User: The target is a bacterial VOC family protein: MAHKICHIEIVSHDLEGTKDFYSKVFNWQCNDLMPNYGGWVPAEGELGGGFRVEEKTPELQRTLIYIHVDNIDEMLGTITANGGTQVMPKTKISDEHGSFALFLDPSGTCVGIWSQE

The starting nanobody, numbered sequentially like the target: QVQLQESGGGLVQAGGSLRLSCAASGSTERFYRMGWYRQAPGKQRELVAVISVVSIYYADSVKGRFTISRDNAKNTVYLQMDSLRPEDTAVYYCNARGGRLLAIDYWGQGTQVTVSS

This is the structural model for those sequences.
Amino acid sequence: MAHKICHIEIVSHDLEGTKDFYSKVFNWQCNDLMPNYGGWVPAEGELGGGFRVEEKTPELQRTLIYIHVDNIDEMLGTITANGGTQVMPKTKISDEHGSFALFLDPSGTCVGIWSQE
Amino acid sequence: QVQLQESGGGLVQAGGSLRLSCAASGSTERFYRMGWYRQAPGKQRELVAVISVVSIYYADSVKGRFTISRDNAKNTVYLQMDSLRPEDTAVYYCNARGGRLLAIDYWGQGTQVTVSS
Repeated sequence: MAHKICHIEIVSHDLEGTKDFYSKVFNWQCNDLMPNYGGWVPAEGELGGGFRVEEKTPELQRTLIYIHVDNIDEMLGTITANGGTQVMPKTKISDEHGSFALFLDPSGTCVGIWSQE
Repeated sequence: QVQLQESGGGLVQAGGSLRLSCAASGSTERFYRMGWYRQAPGKQRELVAVISVVSIYYADSVKGRFTISRDNAKNTVYLQMDSLRPEDTAVYYCNARGGRLLAIDYWGQGTQVTVSS
């Protein structure tokens, strides 16, 4: 069964400006989750995401997708066996929001994986 | 709780070198990025260099003279500062980014670097 994208992260240097832009241009319903992280509320059945605040440099301005997996450590093993590189190990977000990890695909593109566990 | 402690600051003559270190304690957390900021008297804190899981960035004013590196096993970031100039005089702050949603900033208390002519 194909793993699904479960979260999108858009990097912002100005959280209020970013929320305003996406609200005005695309009618997204944006909110704050924590001081350096906002997000948007998806329509039912659609994919939502977050805005993570970073410095305004080209090196830190990235859009990141997260792919749902059943077991993060097992998937990191599969990723590394297939030419990927782990760059963040399994890291807990909270009991409520699960855990994530980050990897580089063989082209060097950073992608996340996520699991409730 | 995460605590960052800078070391290696001091007084140095122009053209000299210093190596700053910053160790994180109080957690085994892997940080998405670590970096160095500086603040001269009467100025805003400015980004000097950052090393993340995917890239390294240097401010134009230090490029070619400063080198950032990290030791993930020790949760430590370093700043090698060569060809120092009086304009590099500032309090240097260590920063780490991690935690929930990679949105939590941790800051050190700063170490003074003074470059005399």

Reply: All structures and changes in binding described here are predictions, not measurements.

User: What happens with Arg30 to Phe and Leu102 to Val in the nanobody?

Reply: This mutant is a poorer predicted binder than the start. Arg30 in CDR1 lies against the target's Met88 and Pro89, and Leu102 in CDR3 against its Phe100. Valine may be too short, but the mutant has no reliable pose to confirm that.

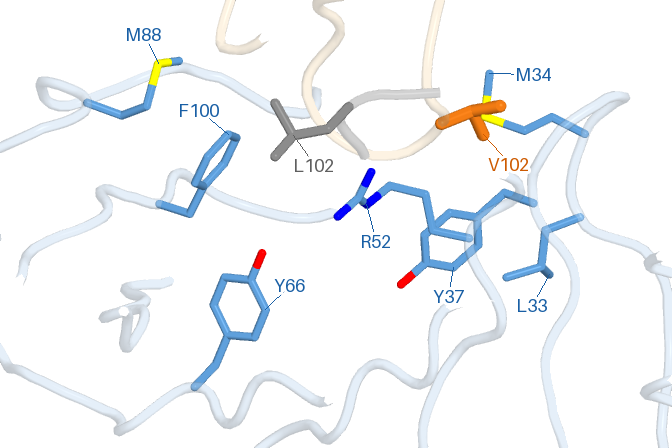
Leu102 to Val overlaid on the earlier pose, with the old side chain gray, the new one orange and target residues, including Tyr66 and Phe100, blue. These views use one predicted model apiece and draw its polar contacts as dashes; the text follows the consensus of the predictions, so the two can differ.

User: And Tyr57 to Lys with Arg100 to Gln?

Reply: The pair scores below the start. Tyr57 in CDR2 rests on the target's Thr57 and Glu59, and Arg100 in CDR3 on its Met34 and Ile93. Losing the ring or shortening the arginine could reduce packing, though the new contacts are uncertain.

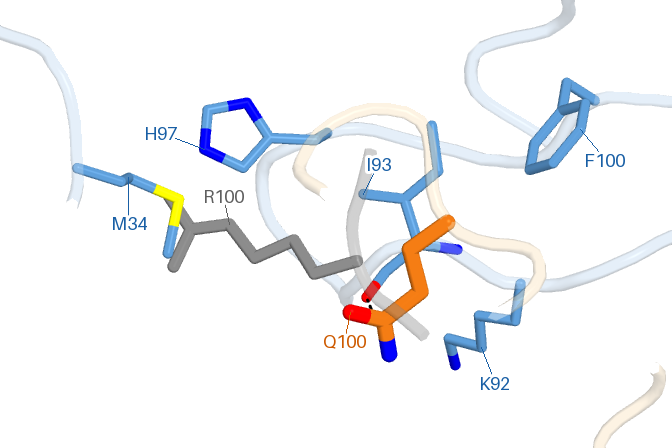
Arg100 to Gln near target Met34 and Ile93.

User: What about Val54 to Ile and Leu101 to Val?

Reply: These changes are expected to hurt. Val54 in CDR2 meets the target's Arg62 and Cys110, while Leu101 touches its Met34, Tyr37 and Ile93. Both stay hydrophobic, so shape may matter, but no dependable complex emerges.

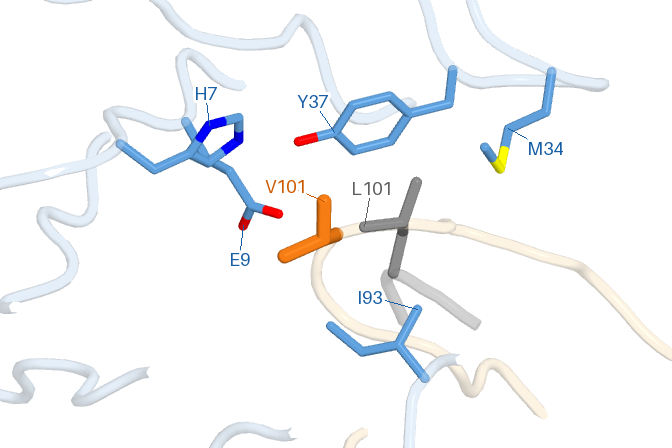
Leu101 to Val among target Met34, Tyr37 and Ile93.

User: How do Ser55 to Gly and Ile104 to Thr fare?

Reply: They underperform in silico. Ser55 hydrogen-bonds to the backbone of target Glu59, and Ile104 leans on target Met34. Glycine has no hydroxyl and threonine offers less nonpolar surface; with the pose unresolved, neither can be singled out.

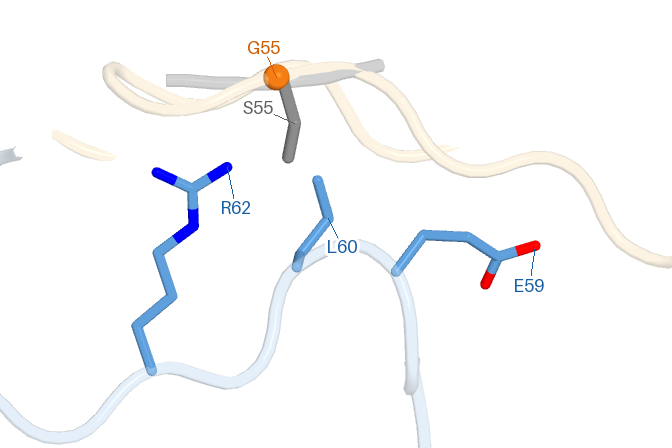
Ser55 to Gly beside target Glu59 and Leu60.

User: Suppose Ser55 goes to Ala, and Leu102 to Pro?

Reply: That is computed to be unfavorable, and the nanobody's placement becomes uncertain. Alanine cannot make serine's side-chain hydrogen bond. Proline replaces the leucine touching target Phe100 and restricts the backbone, which might distort CDR3.

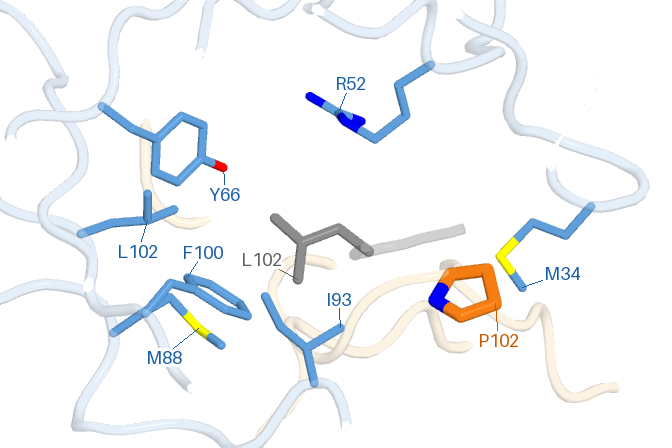
Leu102 to Pro overlaid on the earlier pose near target Phe100.

User: What do Ile56 to Glu and Ala103 to Gly do?

Reply: The mutant scores below the start, without a trustworthy pose. Ile56 only grazes target Glu59, so a glutamate could bring like charges together. Ala103 sits against the target's Met34, Asn36 and Tyr37, and glycine may loosen the loop there.

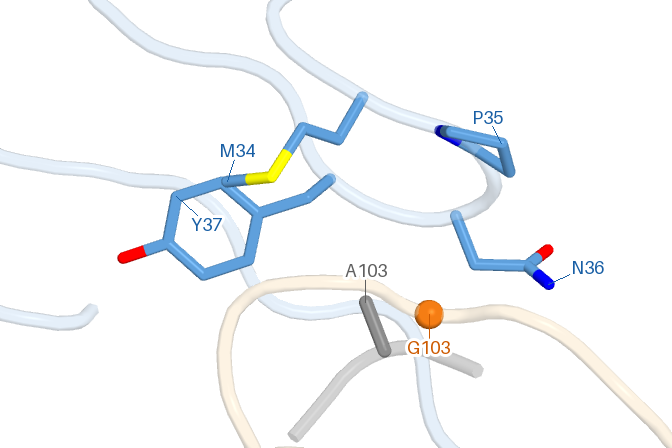
Ala103 to Gly near target Met34, Asn36 and Tyr37.

User: And Arg100 to Gln together with Ile104 to Arg?

Reply: A poorer predicted binder results. Both original residues touch target Met34, and position 100 also reaches target Ile93. Polar replacements plausibly suit these greasy neighbors badly, although where they would sit is unclear.

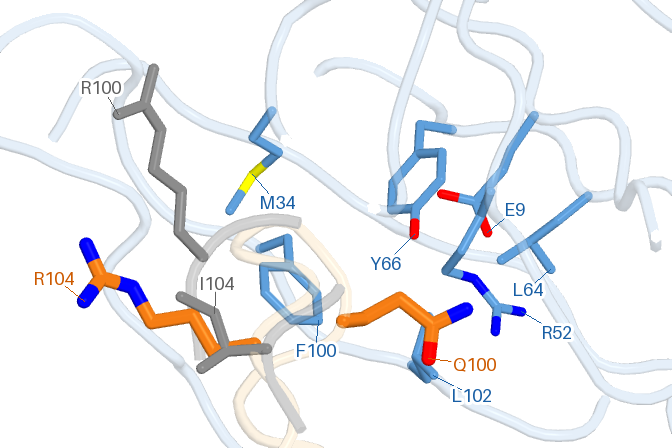
Arg100 to Gln and Ile104 to Arg overlaid on the earlier pose, with target Met34, Arg52 and Phe100.

User: What about Val53 to Leu and Arg97 to Lys?

Reply: Together they are expected to hurt. The nanobody's Val53 packs against target Val87 and Met88. Despite nearby target Arg52, Arg97 forms a salt bridge with target Glu54 and a hydrogen bond to the backbone of target Val53. Lysine keeps the charge but not arginine's geometry, a possible cost that the uncertain pose cannot verify.

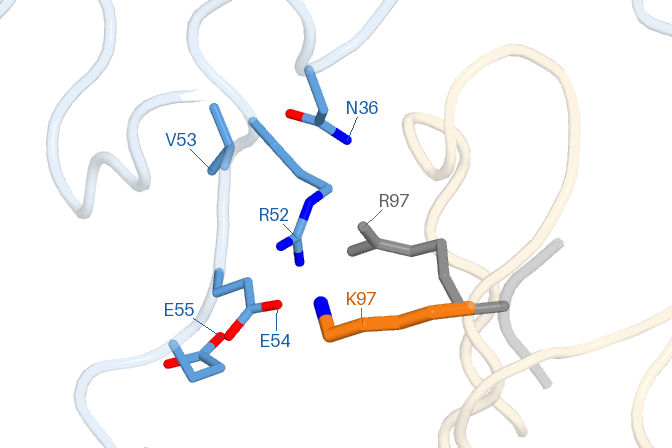
Arg97 to Lys near target Arg52, Val53 and Glu54.

User: How does Ser55 to Asn with Ala103 to Tyr do?

Reply: It underperforms the start in silico, with no convincing docked arrangement. Asparagine is larger than the serine beside target Glu59, and tyrosine might crowd the spot where alanine meets target Met34, Asn36 and Tyr37.

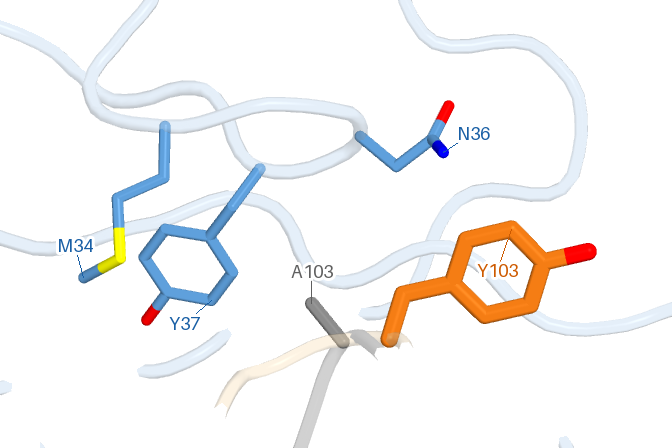
Ala103 to Tyr beside target Met34, Asn36 and Tyr37.

User: And Leu101 to Thr plus Leu102 to Asn?

Reply: The combination is computed to be unfavorable. These leucines cover the target's Met34, Tyr37, Ile93 and Phe100. Small polar side chains probably cover that patch less well, though their contacts cannot be placed reliably.

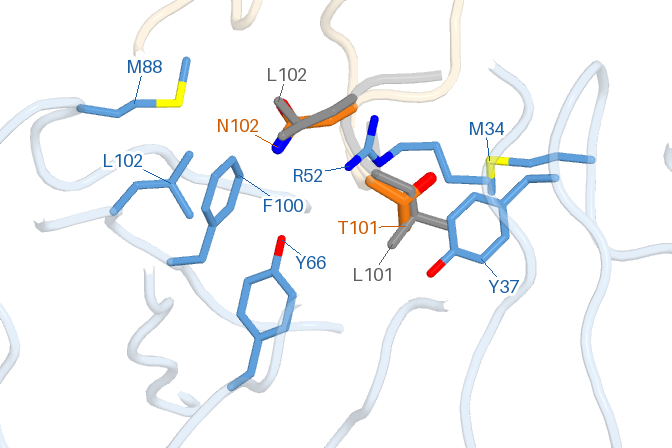
Leu101 to Thr and Leu102 to Asn near target Met34, Tyr37 and Phe100.

User: In CDR1, what about Phe31 to Met and Arg33 to Val?

Reply: This mutant scores below the start and has no settled pose. Phe31 merely brushes target Met88, whereas Arg33 forms a salt bridge with target Glu54. Valine cannot supply that charge, which seems the likelier cost.

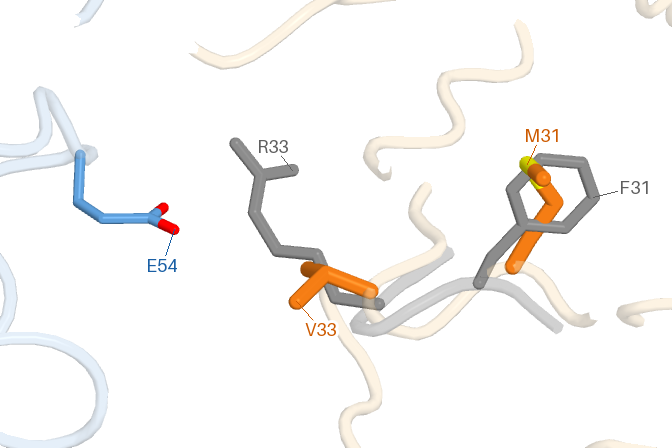
Arg33 to Val and Phe31 to Met overlaid on the earlier pose, with target Glu54.

User: And Phe31 to Gln with Tyr32 to Phe?

Reply: It is a poorer predicted binder, and its pose is doubtful. Phe31 has little contact to lose, and phenylalanine keeps the ring that Tyr32 sets against target Leu102. The contacts do not explain this result.

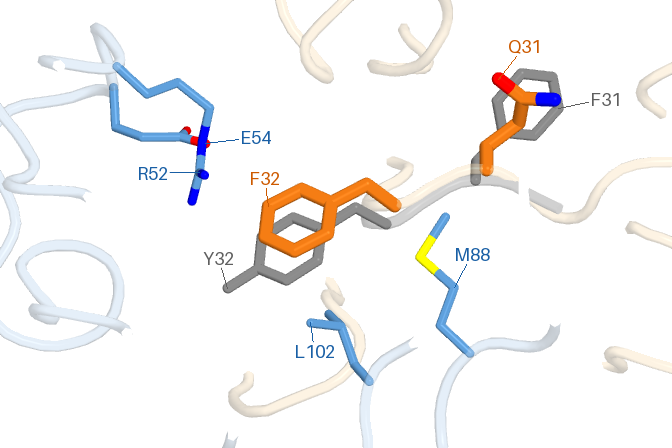
Tyr32 to Phe and Phe31 to Gln near target Met88 and Leu102.

User: What happens with Gly99 to Val and Arg100 to Leu?

Reply: This mutant is a far better predicted binder and becomes the current lead. Gly99 has no steady contact, but valine packs against target Arg52 and Phe100. Position 100 leaves target Met34, keeps Ile93 and gains Tyr66 and Phe100, while its backbone hydrogen-bonds to target Glu9. Nonpolar side chains seem to suit this aromatic patch on the target's strands, although neither change is tested alone.

Elsewhere, the nanobody's Glu29 reaches target Thr91, Tyr32 reaches target Met88, and Arg33 adds a salt bridge with target Glu55. Arg97 is no longer close to the like charge of target Arg52, and Ala103 leaves target Asn36 and Tyr37.

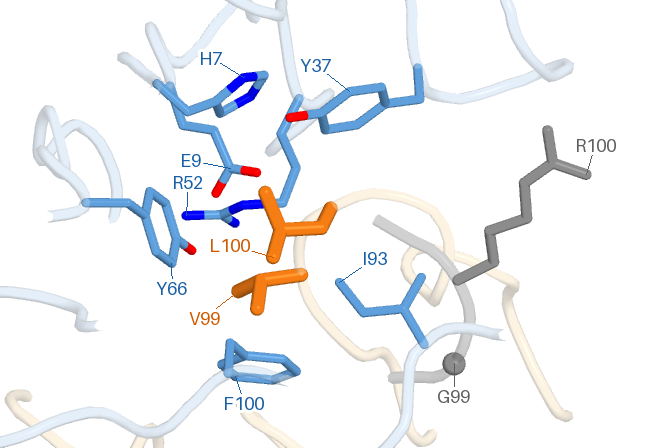
Arg100 to Leu and Gly99 to Val, with the old binder overlaid on the new pose near target Glu9, Arg52, Tyr66 and Phe100.

User: From there, what about Glu29 to Val and Leu100 to Gly?

Reply: The pair scores far below the current lead and lacks a credible pose. Glu29 touches target Thr91, while Leu100 covers target Tyr66, Ile93 and Phe100. Removing the leucine side chain probably leaves a gap, though the change at 29 may contribute.

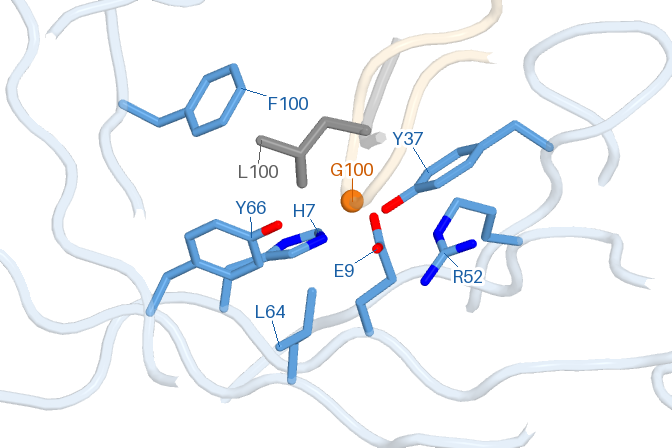
Leu100 to Gly overlaid on the earlier pose near target Tyr66 and Phe100.

User: And Arg30 to Val with Arg97 to Glu?

Reply: These are computed to be strongly unfavorable, so the current lead stays. In it, Arg30 hydrogen-bonds to the backbone of target Val87 and packs there and on Pro89; valine only packs, against target Met88 and Pro89. Arg97 pairs with target Glu54 and Glu55 and bonds to the target's Val53 backbone. Glutamate loses all this and puts a negative charge near Glu54, suggesting repulsion. The nanobody's Arg33 and Leu47 also lose target Glu55, while Leu100 gains target His7.

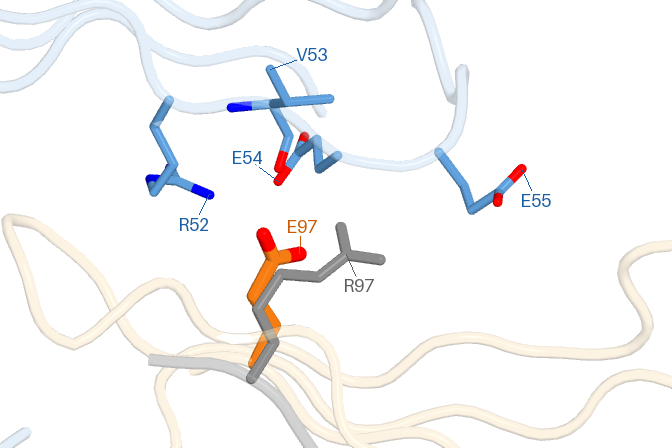
Arg97 to Glu near target Glu54 and Glu55.

User: What about Ser55 to Gly and Val99 to Ile?

Reply: This mutant outperforms the current lead in silico, and both changes carry forward. Isoleucine keeps target Arg52 and Phe100 and extends to Glu9. Glycine gives up the hydrogen bond to target Glu59 and just skims Leu60, but the nanobody's Val54 and Tyr57 now pack against that leucine, and Val54 makes a backbone hydrogen bond to target Arg62. Leu100 loses target Ile93.

Glycine may let CDR2 settle closer, or isoleucine may supply the gain. Either way, the earlier result for Ser55 to Gly with Ile104 to Thr does not make serine essential.

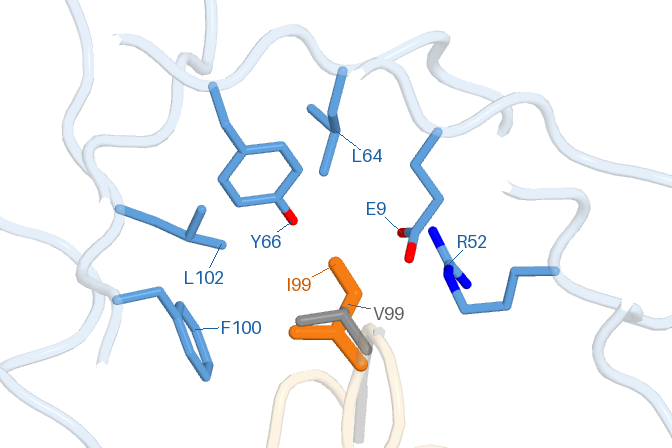
Val99 to Ile near target Glu9, Arg52 and Phe100.

User: Which design is best overall?

Reply: That last mutant, carrying Ser55 to Gly, Gly99 to Ile and Arg100 to Leu. It is a far better predicted binder than the start, with a confidently modelled interface.

Its sequence is: QVQLQESGGGLVQAGGSLRLSCAASGSTERFYRMGWYRQAPGKQRELVAVISVVGIYYADSVKGRFTISRDNAKNTVYLQMDSLRPEDTAVYYCNARGILLLAIDYWGQGTQVTVSS

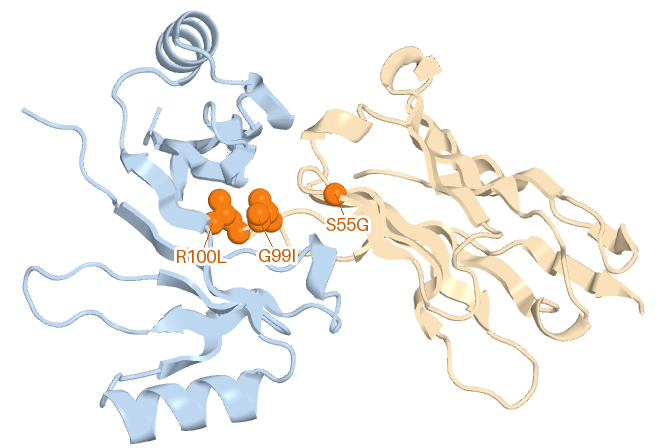
The final complex, with the target pale blue, the nanobody pale orange and side chains that differ from the start as orange spheres.

User: What does this target want from a binder?

Reply: The predictions favor a hydrophobic CDR3. Ile99 and Leu100 cover target Arg52, Tyr66 and Phe100, with a backbone hydrogen bond to Glu9. The nanobody's Leu101, Leu102 and Ile104 cover target Met34, Tyr37, His97 and Ile93.

They also favor arginines at 33 and 97, facing the target's acidic Glu54 and Glu55. Around these, Arg30 and Tyr32 meet the target's Met88 to Lys90 stretch, valines at 53 and 54 meet its Val87, Met88, Leu60 and Cys110, and Tyr57 and a small residue at 55 sit by its Leu60.

The predictions disfavor shortened or polar replacements in the hydrophobic CDR3 stretch, loss of charge at 33 and, especially, an acid at 97. Since every mutant pairs two changes, these preferences for individual positions remain inferences.